# Nanobody mutations against a Y-family polymerase little finger domain

The target is a DNA polymerase Y-family little finger domain-containing protein from Actinophytocola sp.

Target sequence: MGRRLHQIATGTDDTDVRPLPPRRSFSVQRSAPTHTRELAAELARRLRAERLTCRTLHVRLGGRKVKVRFDPPTNDPRRLTEAAVRLAGDHKTTAALMVTDLRPEDRPAQPPLPGL

Starting nanobody, numbered sequentially: QVQLVETGGGLVQTGGSLRLSCKASGRTSSILITGWFRQAPGKERDFVAKIVWINGFTTYADSVKGRFTISRDNASNMVYLLMNNLKPEDTAVYYCAASEEYSFDSPSEKRYDYWGQGTQVTVSS

Co-folded model of the target and the binder:
């Protein structure tokens, strides 16, 4: 981290810097041909790991990038895999899948733990 | 920049059949989905069926499954709705609609950017 731009005067603590921009997308791609279903499931895993949902999945289809819209937003691997396979088929591909329009996962009311 | 024109409506007796056609013109290369909606007098516009242009994937409202078939001809920019075993409750103005995005969840008319003017279907008892 000593390589990066000083955003505040030299020697300042990072706790005073501006918040990092929110994550805008996740993209998954493999150099080896990989089934569309596996790529979509990995996107779901990444979303869940950061407690995010997406409103939009981008699928490459015939040289065109098409959008799938989710309402409500989702991180459910069943919905993401079905959407991707419905449009692109479950072929092995080296094309990326990407999700955008990320939202925090809705939190059901659970009793907060002390210190959370 | 996309125009949709429906044809094929008319009067038919219960148990009869009709085929509706939807011709798309203009900047059609951006269209991903074409769908059919219907509106009976005094009712909200209801989803009937949709088809993905590129791969032909179809979705139907429960009320028409097994009776209606949506299909497409990409070469002519046509989408068809074959309606079999028609019932008086199928009486409505039928609208063709198109979207540049695929909506995964319940098909809402709010997700369609382009609409035709409608064609009347009347099913007599």

All structures and binding outcomes here are predictions rather than measurements.

## S30G + Y102F

With S30G + Y102F, predicted affinity falls far below that of the starting design. Originally, the backbone of S30 in CDR1 hydrogen-bonds to target R64. Y102 in CDR3 pairs its backbone with target K67 and R69, rests against V68, R86 and L87, and hydrogen-bonds to R86. Phenylalanine lacks the hydroxyl and glycine loosens the backbone, but the candidate has no reliable pose to show which matters.

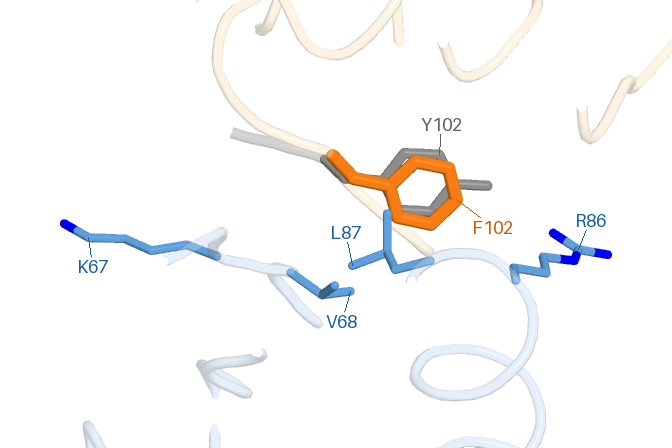
Y102F beside target K67, V68, R86 and L87, with the old side chain gray, the new one orange and target residues blue. These views use one predicted model apiece and draw its polar contacts as dashes; the text goes by what most predictions agree on, which may be fewer bonds.

## F57Y + Y112F

Carrying F57Y + Y112F, the binder is expected to attach more firmly than the starting design. In CDR2, F57 lies against target R86, and tyrosine keeps that contact while adding a hydrogen bond to the arginine. CDR3 position 112 has no lasting target contact in either form, so the new hydroxyl is the likelier cause. Both mutations are carried forward.

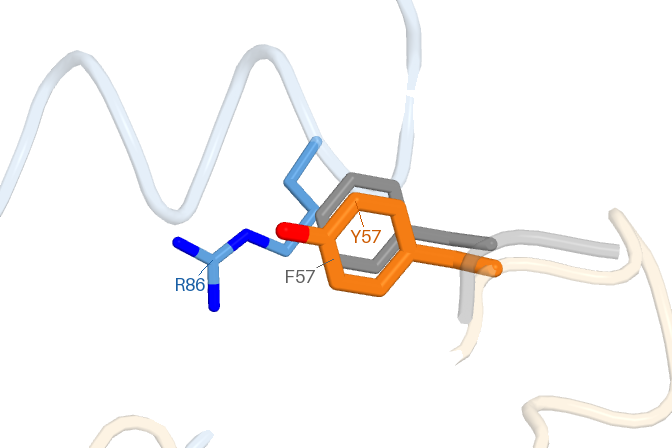
F57Y beside target R86.

## S30I + R111Y + F112Y + D113Q

Against the best design so far, S30I + R111Y + F112Y + D113Q has the advantage in predicted binding. R111 in CDR3 places a positive charge beside target R69. Tyrosine removes that repulsion and hydrogen-bonds to target D71, which also gains a salt bridge with binder K110.

I30 keeps the backbone bond to target R64, while positions 112 and 113 make no persistent contact. Charge relief is a plausible explanation, although no mutation is isolated. All four are retained, returning position 112 to tyrosine.

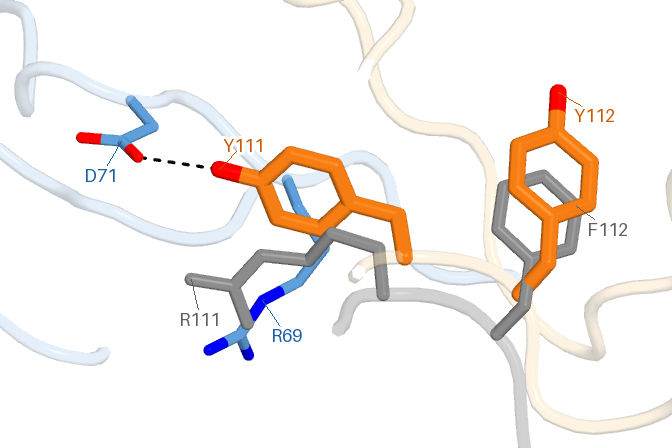
R111Y + F112Y with target R69 and D71.

## I54L + N55Q

For I54L + N55Q, modelled affinity drops below that of the best design so far. Both positions lie in CDR2, and L54 touches target L61 as isoleucine does. N55 hydrogen-bonds to the target backbone at R86 and L87, whereas the longer glutamine bonds to the A88 backbone and contacts L87, A88 and G89.

Binder L32 gains contact with L87, but binder E101 loses its packing against R69 and the K110 bridge to D71 disappears. The extra reach may unsettle the wider interface.

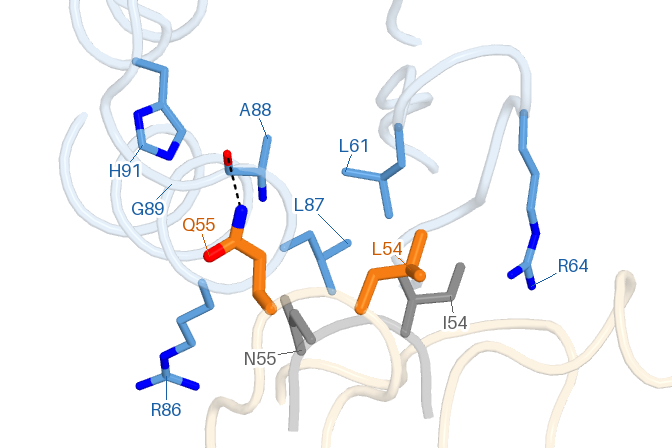
I54L + N55Q near target L61 and R86 to G89.

## E101D + Y102F

Carrying E101D + Y102F, the nanobody is predicted to hold far less firmly than the best design so far. E101 in CDR3 lies along target K67 and R69 and forms a salt bridge with R69. Aspartate keeps the charge with less reach, while F102 again lacks a hydroxyl to offer R86. No dependable pose emerges, but the mutation shared with the first candidate casts suspicion on position 102.

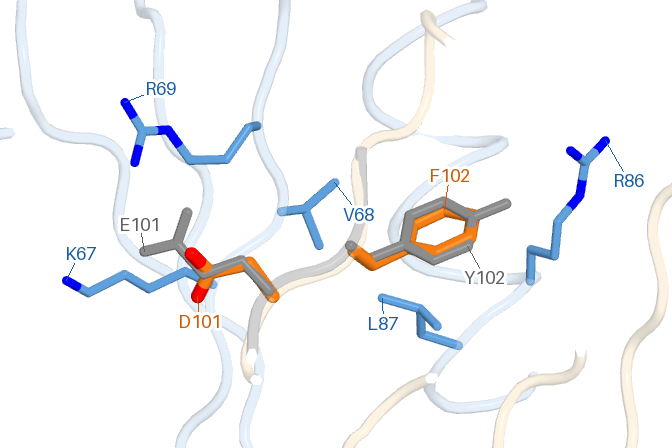
E101D + Y102F beside target K67, V68, R69, R86 and L87.

## I54V + D105R

Comparing I54V + D105R with the best design so far, predicted binding strongly favors the existing design. D105 in CDR3 touches target D71, hydrogen-bonds to its backbone and forms a salt bridge with R79. Arginine would replace that attraction with repulsion, while V54 offers target L61 less surface. The charge reversal seems the larger disturbance, though the candidate's placement is too uncertain to confirm it.

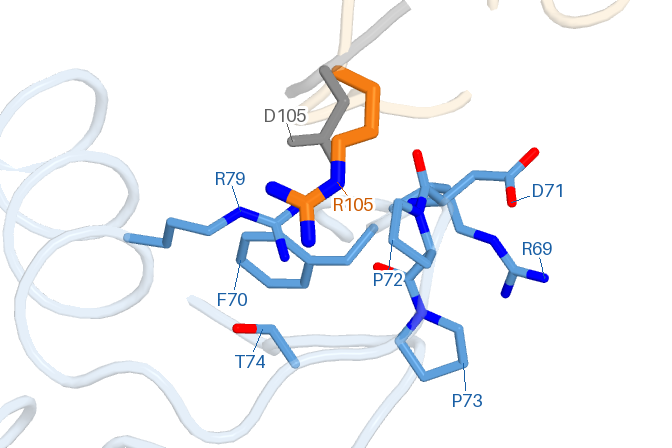
D105R laid onto the earlier design's pose, near target D71 and R79.

## L32Q + Y102L

Under L32Q + Y102L, computed affinity is greatly diminished relative to the best design so far. L32 in CDR1 covers hydrophobic target V66, but polar glutamine finds no stable contact. L102 keeps V68 and the backbone pairing with R69, losing K67, R86 and L87.

Binder F104 picks up V68 and L87, and S103 bonds to the R69 backbone, yet binder residues 29 to 31 all release target R64. The rearrangement apparently cannot compensate for the lost CDR1 contacts and aromatic ring.

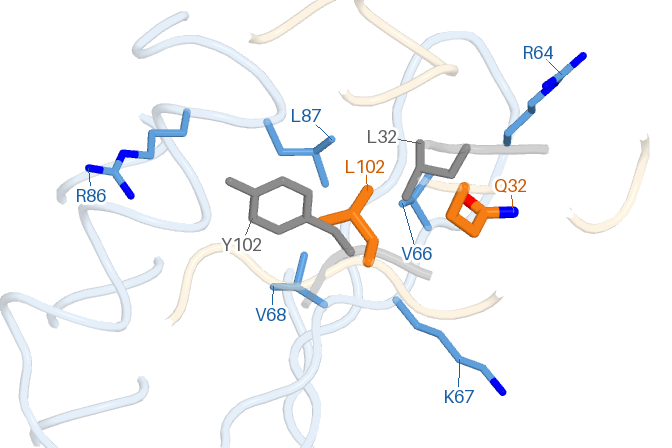
L32Q + Y102L among target R64, V66, K67, V68, R86 and L87.

## L32P + N55E + E101D + F104H

Carrying L32P + N55E + E101D + F104H, the binder is expected to attach much more weakly than the best design so far. F104 in CDR3 pairs its backbone with target R69 and nestles between F70 and helix residues R79, E82, A83 and R86. Histidine is smaller and more polar, probably a poor fit there.

Proline constrains the backbone near target V66, E55 loses the amide that can donate to the target backbone, and D101 shortens the reach to R69. With no credible pose, these effects cannot be separated.

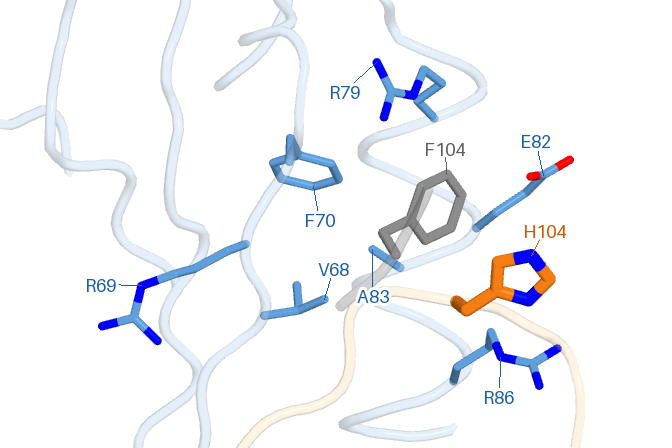
F104H beside target F70, R79, E82, A83 and R86.

## I33V

Set against the best design so far, I33V comes out ahead in predicted binding. This CDR1 position makes no sustained target contact with either side chain. However, neighboring L32 gains contact with target L87 as binder V52 loses it. The smaller residue may let the loop settle differently, although the contacts do not fully explain the gain. I33V is carried forward.

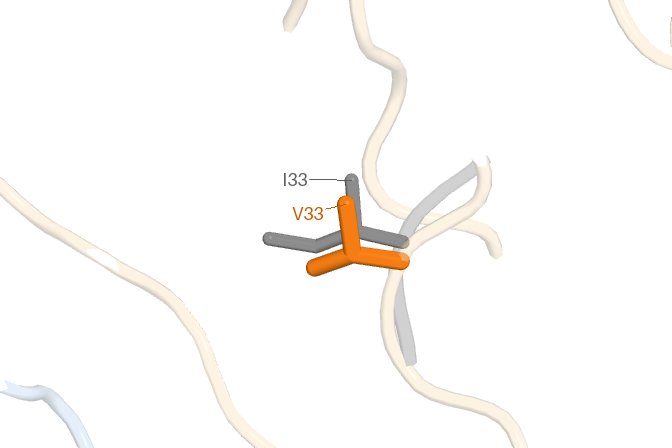
I33V, with no target residue close enough to be drawn.

## I30S + Y102D

With I30S + Y102D, predicted affinity lies far below that of the best design so far. S30 preserves the backbone bond to target R64. D102 keeps the backbone pairing with K67 and R69 and still touches V68, but loses R86 and L87. Contact with L87 also passes from binder L32 back to V52.

Since earlier designs tolerate S30, the missing tyrosine is the likelier cause. A negative charge seems no substitute for a ring spanning strand and helix.

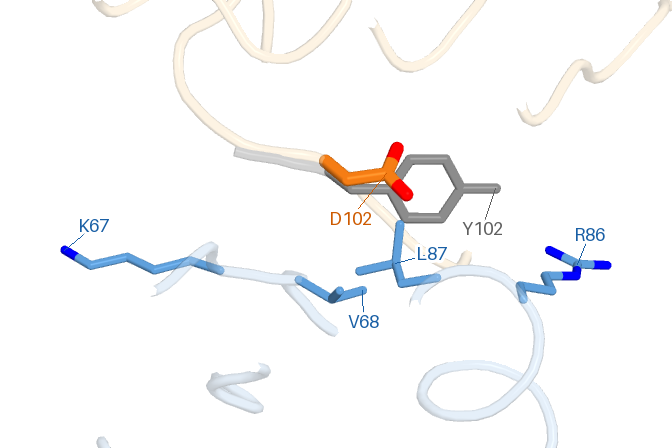
Y102D beside target K67, V68, R86 and L87.

## Y57F + S103R

Carrying Y57F + S103R, the nanobody is modelled as binding less firmly than the best design so far. F57 still rests on target R86 but gives up the hydrogen bond. S103 in CDR3 only grazes target R69, whereas arginine presses a like charge against it.

Binder E101 also loses target K67, Y111 loses R69, and the K110 bridge to D71 breaks. Either mutation could contribute, as each runs opposite to chemistry favored earlier.

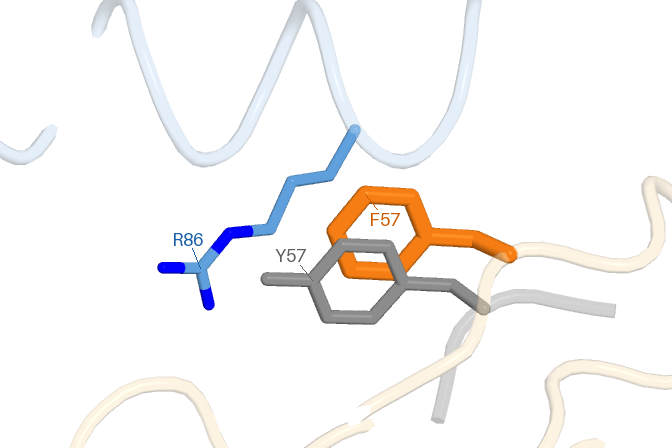
Y57F beside target R86.

## S29R

Between S29R and the best design so far, predicted binding is roughly tied. This CDR1 residue bonds to target R64 through its backbone in both forms, which may explain the tolerance. Binder I54 gains contact with R64 while L32 loses L87. The mutation is not retained.

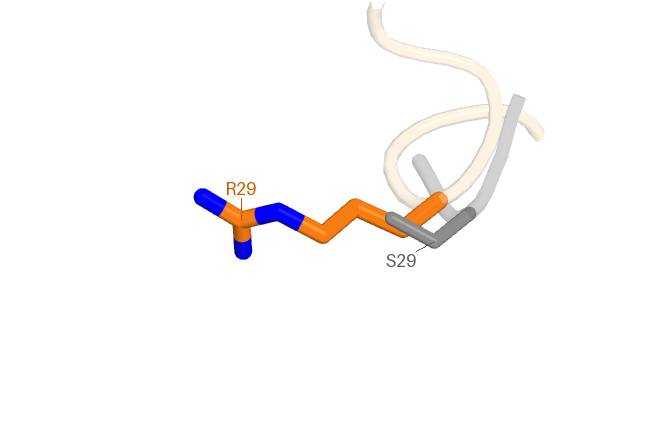
S29R, with no target residue close enough to be drawn.

## I31T + N55S + Y102D + Y111H

For I31T + N55S + Y102D + Y111H, computed affinity is sharply reduced from the best design so far. The pose shifts, and T31 merely touches target R64 as all three CDR1 backbone bonds to it vanish. S55 keeps the bond to the R86 backbone and adds contact with A88. D102 again loses R86 and L87, and H111 gives up tyrosine's contact with R69.

Binder V52 replaces L32 against L87, and W53 and I54 meet R64, but these contacts appear insufficient to offset the losses.

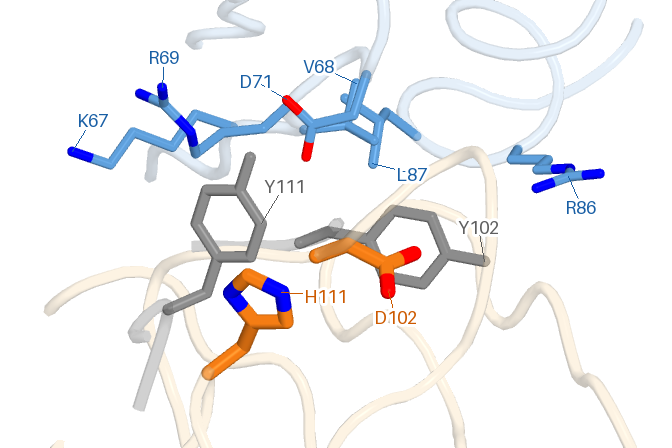
Y102D + Y111H with target K67, V68, R69, D71, R86 and L87.

## I30T + Y57N + E101D + Y102Q

Carrying I30T + Y57N + E101D + Y102Q, the binder is predicted to attach far less firmly than the best design so far. Both tyrosines bordering target R86 become amides, which can hydrogen-bond but lack a broad ring surface. D101 has less reach toward R69, while T30 could in principle keep the backbone bond to R64. No trustworthy pose is available, so blaming the lost rings remains an inference.

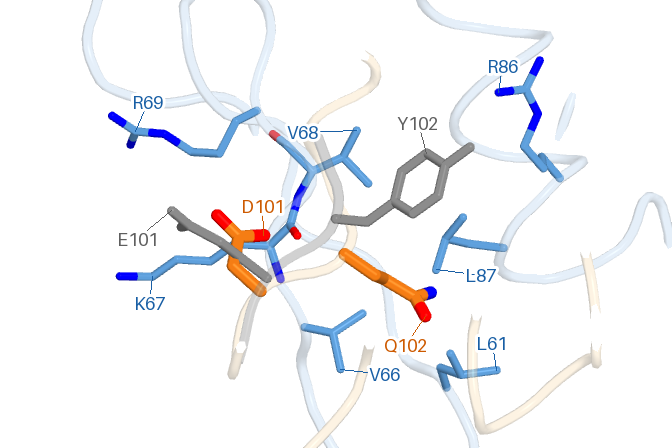
E101D + Y102Q laid onto the earlier design's pose, near target K67, V68, R69, R86 and L87.

## I30A + I31Y + L32R + K110S

Weighing I30A + I31Y + L32R + K110S against the best design so far, predicted binding heavily favors the existing design. R32 puts a charge where leucine covers target V66 and L87, and S110 cannot form lysine's salt bridge with D71. Mutations at 30 and 31 may also reshape the backbone holding R64. The pose is unresolved, leaving each contribution unknown.

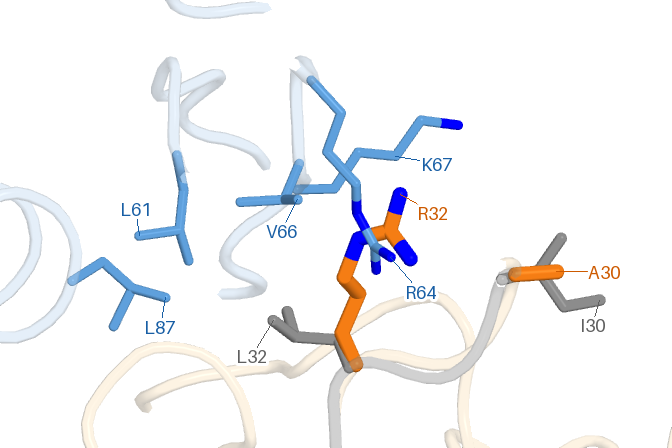
I30A + L32R laid onto the earlier design's pose, near target R64, V66 and L87.

## The final design

The best design overall is the I33V candidate, which carries S30I + I33V + F57Y + R111Y + D113Q relative to the start. Its predicted binding is far stronger than the starting design's, and its interface is modelled with confidence.

Final sequence: QVQLVETGGGLVQTGGSLRLSCKASGRTSIILVTGWFRQAPGKERDFVAKIVWINGYTTYADSVKGRFTISRDNASNMVYLLMNNLKPEDTAVYYCAASEEYSFDSPSEKYYQYWGQGTQVTVSS

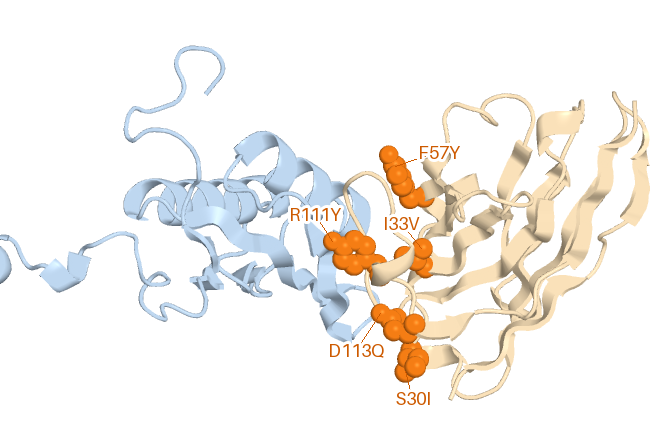
The final complex, with the target pale blue, the binder pale orange and side chains differing from the start as orange spheres.

## What the target wants from a binder

The predictions favor a CDR3 that pairs with the target strand at K67 and R69 and sets two aromatic rings, Y102 and F104, against the adjoining helix. Every candidate replacing Y102 fares far worse, although each carries other mutations. Around this core, the favored binder residues are acidic E101 and D105 facing target R69 and R79, K110 facing D71, and a neutral tyrosine at 111.

In CDR2, the models prefer tyrosine at 57 against target R86, isoleucine at 54 against L61, and asparagine at 55 bonding to the helix backbone. In CDR1, they favor backbone bonds from residues 29 to 31 to target R64, hydrophobic L32 over V66 and L87, and valine at 33.

The predictions argue against positive charges beside target R69 or R79, polar or charged replacements for binder L32, and smaller substitutes for the aromatic rings.